Researcher: The target is a WxL domain-containing protein from Lactobacillales: MLRKNLSIALVATTVLGMGATTRMASAVEYNGATNATTDVQAEIKLPDSTEIEIPPVDPENPVPPEIETNPDLGDGLAINYVSDLNFGTADFNQTAGQTLVANPDSVGGVEFPNMVTITDIRNEDTRNGWELTVTQDADLFSGGIIKMNPTVNQANTNGVTAATQLSLNNQAQRFASANNSNPGQAGTTSIGMGEVSLEIPAGTGVGSYDSTLTWNLVDGPVAPPV

The starting design is a 91-residue minibinder: QRPLTAEDFRLLRRLERELEEAEREYREVRRRIDPDSEAGKLLEVRFNYLKYILRKFEEYVREYGADQFEKVFNKNLAAFREALEEARAAL

Co-folded model of the target and the binder:
């Protein structure tokens, strides 16, 4: 059956700067005296990134609205927020190893758990999972091991699975993934890093140490572990 | 989620009155303190956060219940009071 009413109709949205779109002419189909088929149309647009509310990892410590989030929502799959990690200070100890726990994240002294926030609001035709990995780009010092215990708030899961305990290194480690293609699984999810620890071997030298973490969000279905 | 009850709305009105008192105290100190000082910045953040929490009352109570909300509000009211005392000491 050929479309006889194809036309170019343009709908411009002044807010998003989108180009004009062509509205297809719709037609009622009459099937005898007692049956007809009509068209229905709707459109849902991406929100402004500032309209995305960041859900808490810990309901007792809601995320302050003043946090600085990623302004880029991409095509509806994005990293909204990632906490920096701060282990504070240890004294030199020649004879015993030490373990530091990362400070909570904070904005202006209001504390909340260290976390990563992912938005996936793609339509059902394109929303088919994702994987988030973390890589420690360089060692802090010899024998310095960072460990995480990722968690997902059960009230805010959108098909998201947190990894079990991680020891970070220079290979990408799965932090979390989603199986979220079902209706109603579009949304924003905060994944806690859990207790984040840094192991410090005995005799680690005095100094200021820093490194970076690279977080990478990949679209697509995640295979189960073999 | 559960529906909100009359008791939930009585709690909301009580907490709104507590926020109004906090706001009066905040404004009294704010006009006297250097807003770029550490104490001034902390006071502003704590007050705005307390307001934000109360604005989320209905959404939060539906998800987590009124008892949990009151616990979170009272914890943050106490943190605001501490920031207020520090700011007063800095005047």
């Amino acid at each position: 059956m050929l479309r006889k009413n194809l036309s170019i109709a343009l709908v411009a949205t002044t807010v998003l700067g989108m180009g004009a779109t062509t509205r297809m002419a719709s037609a009622v189909e009459y099937n005898g005296a007692t049956n007809a088929t009509t068209d229905v149309q709707a459109e849902i647009k991406l929100p402004d990134s500032t309209e995305i509310e960041i859900p808490p990892v810990d309901p007792e410590n809601p995320v302050p609205p003043e946090i600085e989030t990623n302004p880029d929502l991409g095509d509806g799959l994005a990293i909204n927020y990632v906490s920096d990690l701060n282990f504070g200070t240890a004294d030199f100890n020649q004879t015993a190893g030490q373990t530091l726990v990362a400070n909570p994240d904070s904005v202006g002294g209001v504390e909340f758990p260290n976390m990563v926030t992912i938005t996936d609001i793609r339509n059902e035709d394109t929303r088919n999972g994702w994987e988030l990995t973390v890589t420690q780009d360089a060692d802090l010092f010899s024998g310095g091991i960072i460990k995480m215990n990722p968690t997902v708030n059960q009230a805010n899961t959108n098909g998201v699975t947190a990894a079990t305990q991680l020891s970070l290194n220079n290979q990408a480690q799965r932090f979390a993934s989603a199986n979220n293609s079902n209706p109603g699984q579009a949304g924003t999810t905060s994944i806690g890093m859990g207790e984040v620890s840094l192991e410090i071997p005995a005799g680690t030298g005095v100094g200021s140490y820093d490194s970076t973490l690279t977080w990478n969000l990949v679209d697509g279905p995640v295979a189960p572990p073999v | 989620q559960r529906p909100l009850t009359a008791e939930d709305f009585r709690l909301l009105r009580r907490l709104e009155r507590e926020l109004e008192e906090a706001e009066r105290e905040y404004r009294e100190v704010r006009r006297r303190i250097d807003p770029d000082s550490e104490a001034g910045k902390l006071l502003e953040v704590r007050f705005n956060y307390l307001k934000y929490i109360l604005r989320k009352f209905e959404e939060y109570v539906r998800e987590y219940g009124a008892d949990q909300f009151e616990k979170v509000f009272n914890k943050n009211l106490a943190a605001f009071r501490e920031a207020l005392e520090e700011a007063r000491a800095a005047l």

How does it sit?

Modeller: Its second and third helices lie against a mostly loop surface, rich in proline and glutamate. Binder Tyr49, Tyr52, Tyr60 and Tyr64 rest on target prolines, while binder Val45 and Arg46 meet the target's Gly108 to Val110 stretch. Helix 3 lies by target Glu60. All structures and effects here are computed predictions, judged at the interface, and none is measured.

Researcher: What does the first step, R46A, do?

Modeller: It is expected to hurt. Arg46, on binder helix 2, hydrogen-bonds to the backbone of target Gly109 and leans on Val110. Alanine leaves the binder without a reliable placement, so the cause is uncertain. The starting design remains the parent, on which the next mutation is made.

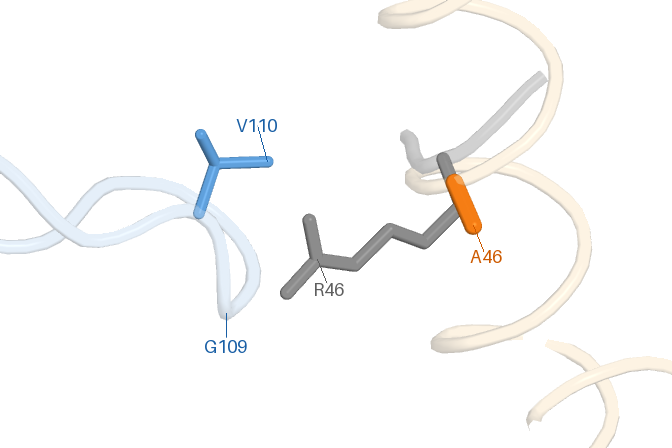
R46A beside target Gly109 and Val110, with the old side chain gray, the new one orange and target residues blue. Dashes in these pictures mark polar contacts in a single prediction; the description keeps to bonds found in a majority of the models.

Researcher: And K75Y, on helix 3?

Modeller: That variant is predicted to bind more weakly. Binder Lys75 hydrogen-bonds to target Asn61 and the backbone of Glu60. A rigid ring may be unable to replace that flexible donor, though the variant's pose is too uncertain to tell. Lysine stays.

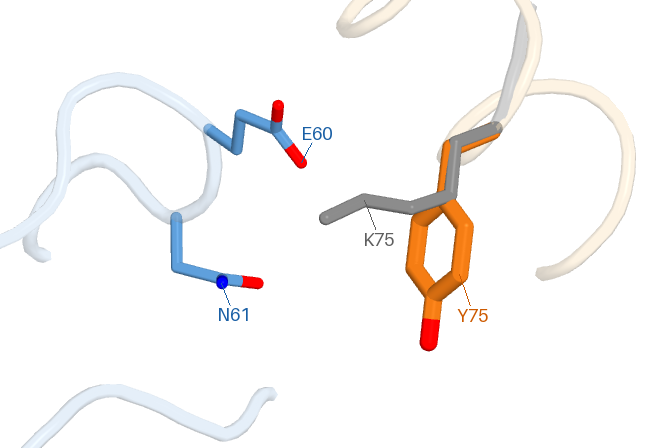
K75Y laid onto the parent's pose, with target Glu60 and Asn61.

Researcher: What about E59R, on helix 2?

Modeller: It is expected to enhance affinity. Binder Glu59 puts a negative charge near target Glu53, whereas arginine lies against it and forms a salt bridge. Relief of repulsion plausibly explains the gain, which comes despite binder Gln68 losing its hydrogen bond to target Glu60. This becomes the parent.

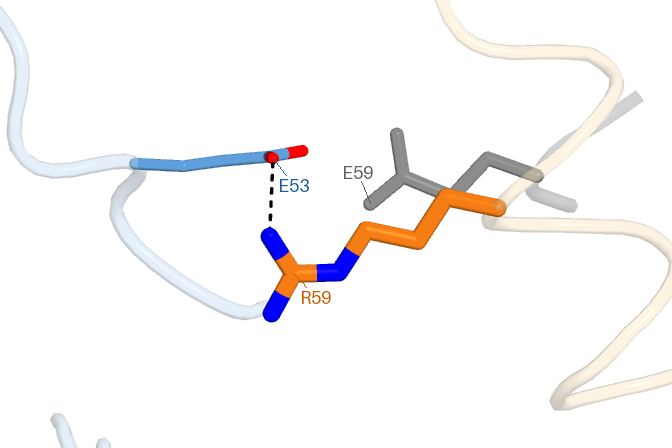
E59R with target Glu53.

Researcher: How does K56Q fare, one helical turn away?

Modeller: Predicted binding is about the same. Binder Lys56 rests against target Glu53 in a salt bridge, and glutamine substitutes a hydrogen bond, which may be compensation enough. Binder Arg46 also loses its bond to target Gly109. The parent is unchanged.

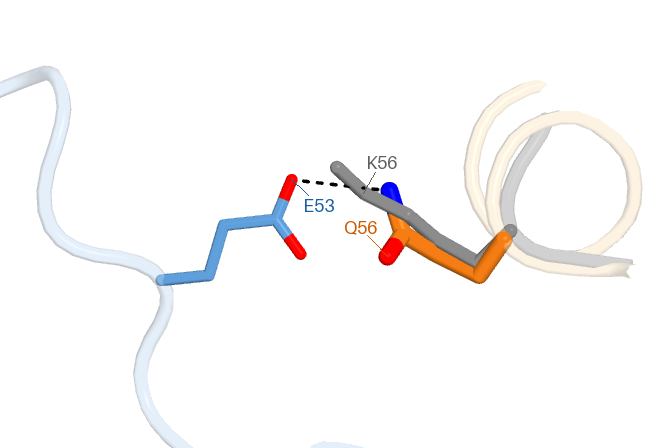
K56Q with target Glu53.

Researcher: What happens with Y64E, further along helix 2?

Modeller: It is expected to reduce affinity sharply, and is dropped. In the parent, Tyr64 lies against target Pro56, Pro59 and Ala155. No dependable pose emerges with glutamate, but a charged group probably makes a poor substitute for a ring on this nonpolar patch.

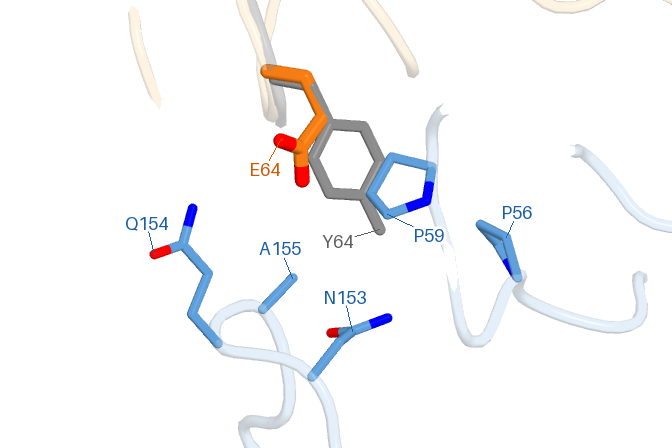
Y64E laid onto the parent's pose, with target Pro56, Pro59, Asn153, Gln154 and Ala155.

Researcher: Back at binder position 59, what does R59K do?

Modeller: It makes little predicted difference. Lysine keeps the salt bridge to target Glu53 without arginine's close packing, suggesting that the packing adds little. Arg59 is retained.

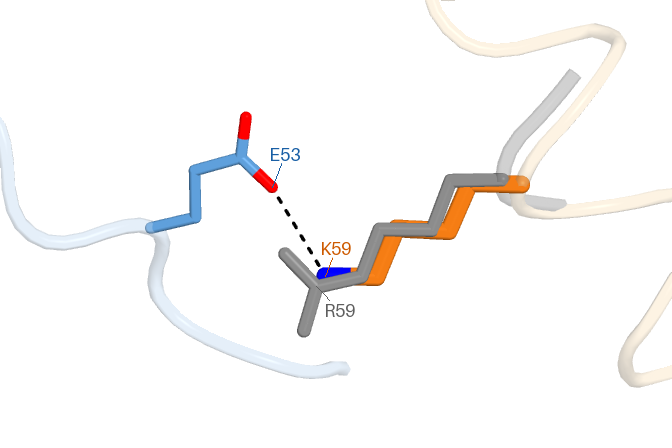
R59K with target Glu53.

Researcher: And R46L?

Modeller: Expected affinity holds level, so the parent stands. Leucine gives up the hydrogen bond to the backbone of target Gly109 and only grazes Val110. That bond therefore looks dispensable. Since alanine is predicted to hurt in the starting design, some bulk may matter here, though the contacts don't settle it.

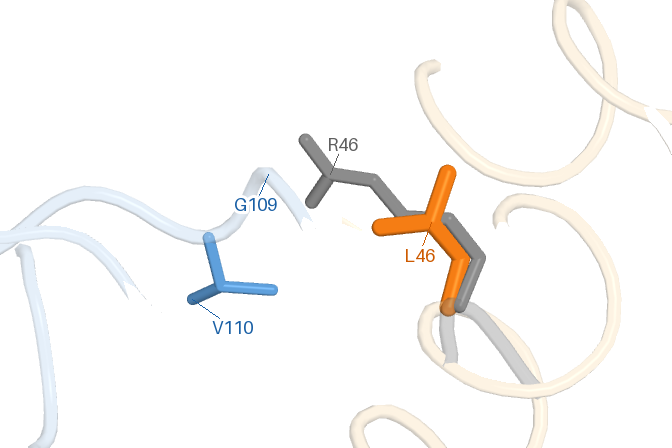
R46L with target Gly109 and Val110.

Researcher: What comes of A89R, on helix 3?

Modeller: The prediction is essentially unchanged. Neither alanine nor arginine makes lasting contact with the target from this spot near the binder's end, so the new charge presumably has no partner there. It is not kept.

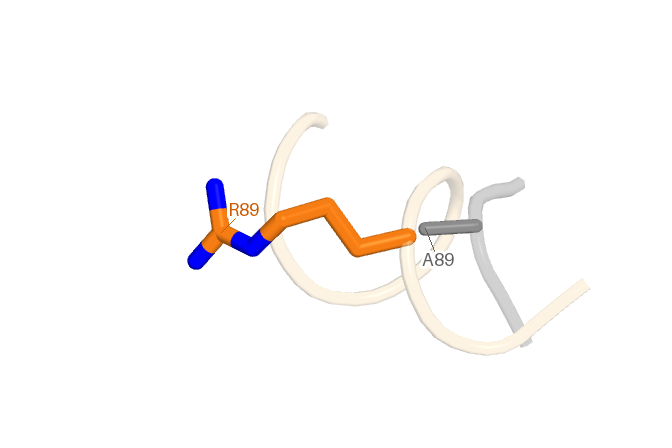
A89R, with no target residue close enough to be drawn.

Researcher: How about K71Y, on the same helix?

Modeller: It is predicted to bind about as tightly as the parent. Binder Lys71 forms a salt bridge with target Glu60, and tyrosine lies against that residue instead. The exchange appears roughly even, and Lys71 stays.

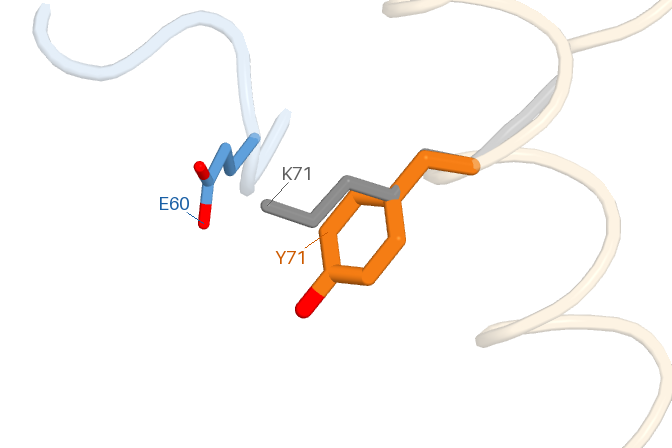
K71Y with target Glu60.

Researcher: What does V45F do on helix 2?

Modeller: This variant is predicted to bind much more tightly. Binder Val45 touches only target Gly108. Phenylalanine keeps that contact and reaches Pro64, Glu66, Val107 and Val110, spanning the target's proline-rich loop and nearby strands. Burying this largely nonpolar surface probably drives the gain, even as binder Arg46 loses its bond to target Gly109. The parent now carries E59R+V45F.

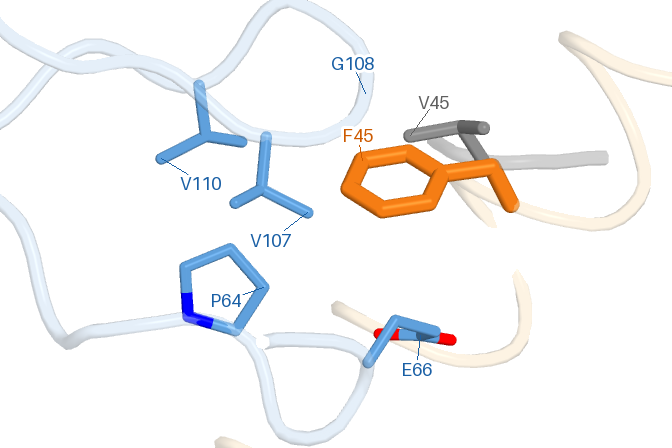
V45F with target Pro64, Glu66, Val107, Gly108 and Val110.

Researcher: And Q68F, on helix 3?

Modeller: It is expected to help. Binder Gln68 only brushes target Glu60 in this parent, while phenylalanine settles against both Pro59 and Glu60. A ring suits proline's nonpolar face, which may explain the benefit.

Other contacts shift too. Binder Tyr52 gains a hydrogen bond to target Glu53, and binder Lys56 moves its packing from target Glu53 to Pro62. Binder Tyr64 and Val72 lose contact with target Asn153 and Glu60, respectively. Q68F joins the parent.

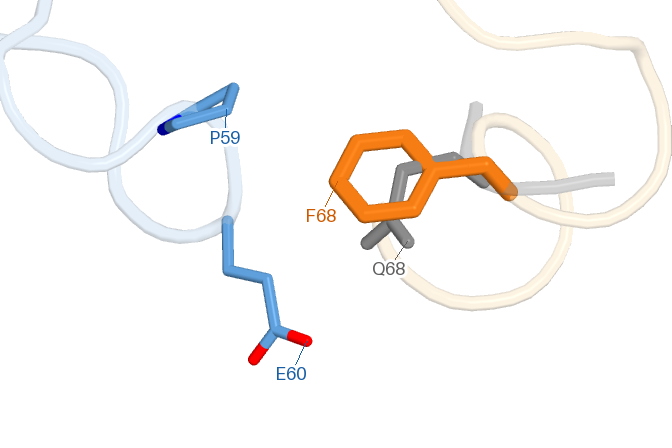
Q68F with target Pro59 and Glu60.

Researcher: What about N48R, on helix 2?

Modeller: No real change in affinity is expected. Binder Asn48 scarcely reaches target Glu66, and arginine forms a salt bridge with it. The cost of taking both charges away from water may cancel their attraction. The mutation is not carried forward.

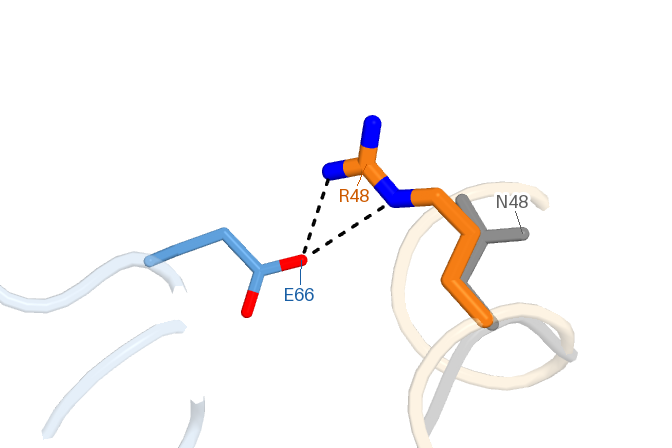
N48R with target Glu66.

Researcher: How does K56Q fare in the current parent?

Modeller: Again it is predicted to be neutral. Glutamine hydrogen-bonds to target Glu53, replacing lysine's salt bridge and giving up its contact with Pro62. Binder Val72 now meets target Pro62, while binder Tyr52 loses its bond to target Glu53. A positive charge seems optional here, but the parent keeps Lys56.

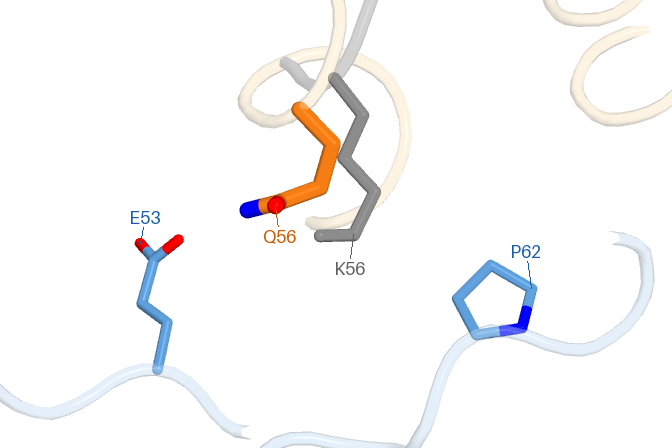
K56Q with target Glu53 and Pro62.

Researcher: And R59M?

Modeller: Modelled binding stays about level. Methionine loses the salt bridge to target Glu53 and makes no persistent contact of its own, while binder Glu63 picks up contact with target Ala155. This suggests that E59R helps mainly by removing a negative charge. Arg59 remains.

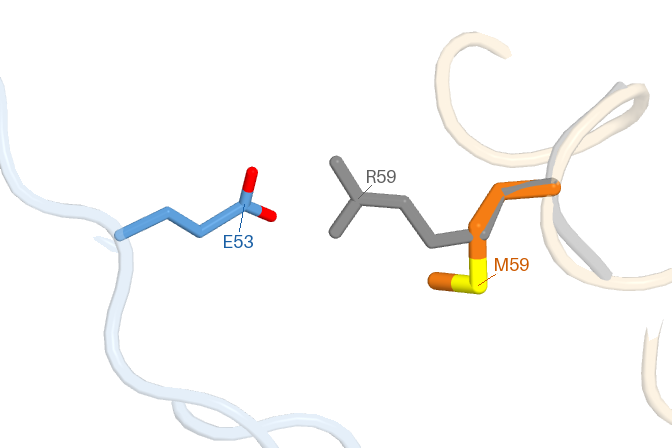
R59M with target Glu53.

Researcher: What does Y49F do on helix 2?

Modeller: It is expected to reduce affinity. The ring still lies against target Pro62, Pro64 and Val110, but without the hydroxyl it cannot hydrogen-bond to the backbone of Pro62. That bond is the likely loss, although binder Lys56 also leaves target Pro62 as binder Val72 gains contact with it. Tyr49 stays.

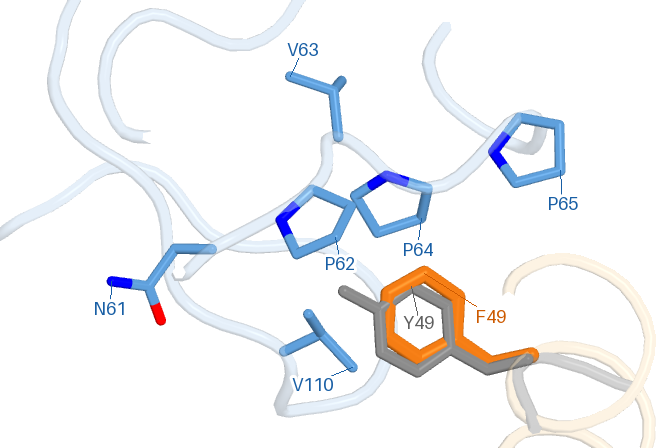
Y49F with target Asn61, Pro62, Val63, Pro64, Pro65 and Val110.

Researcher: And F45N?

Modeller: That variant is predicted to bind far more weakly, so Phe45 is kept. Asparagine touches target Gly108 and hydrogen-bonds to its backbone, but abandons Pro64, Glu66, Val107 and Val110. Binder Arg46 regains its bond to target Gly109, and binder Tyr52 loses its bond to target Glu53. The new polar contacts apparently cannot replace the ring's broad coverage.

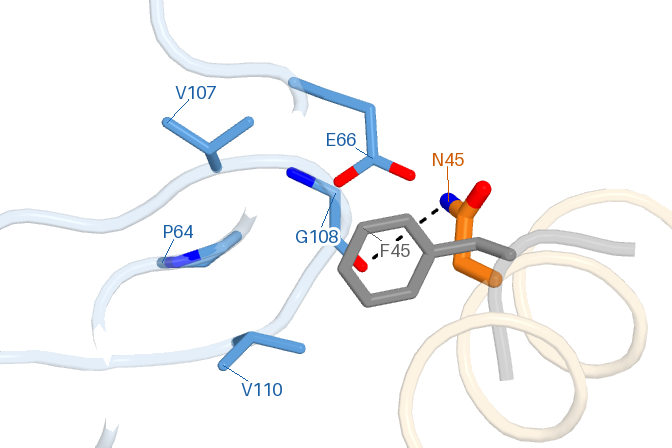
F45N with target Pro64, Glu66, Val107, Gly108 and Val110.

Researcher: Which design comes out best overall?

Modeller: The one carrying E59R+V45F+Q68F, which has a confidently modelled interface and is predicted to bind much more tightly than the start. Its sequence is: QRPLTAEDFRLLRRLERELEEAEREYREVRRRIDPDSEAGKLLEFRFNYLKYILRKFERYVREYGADFFEKVFNKNLAAFREALEEARAAL

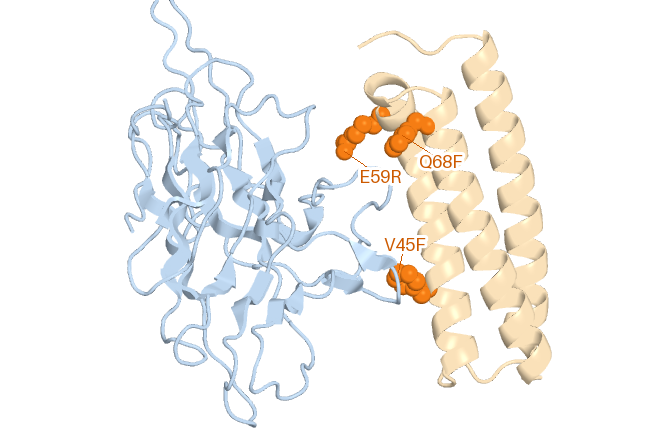
The final complex, with the target pale blue, the binder pale orange and the side chains that differ from the start as orange spheres.

Researcher: What does this target want from a binder?

Modeller: The predictions favor aromatic side chains against its prolines and neighbouring valines. On the binder, that means Phe45 spanning loop and strands, Tyr64 and Phe68 on target Pro59, and Tyr49 with its hydroxyl bonded to the target backbone. They also favor keeping binder Lys75 as a hydrogen-bond donor and, tentatively, something larger than alanine at position 46.

They disfavor a small polar residue at binder position 45, and negative charge at 59 or 64. Arginine, lysine and methionine all serve at 59, and salt bridges from binder positions 48, 56 and 71 show little predicted advantage over the alternatives tried. Near this target's glutamates, avoiding repulsion appears to matter more than adding charge pairs.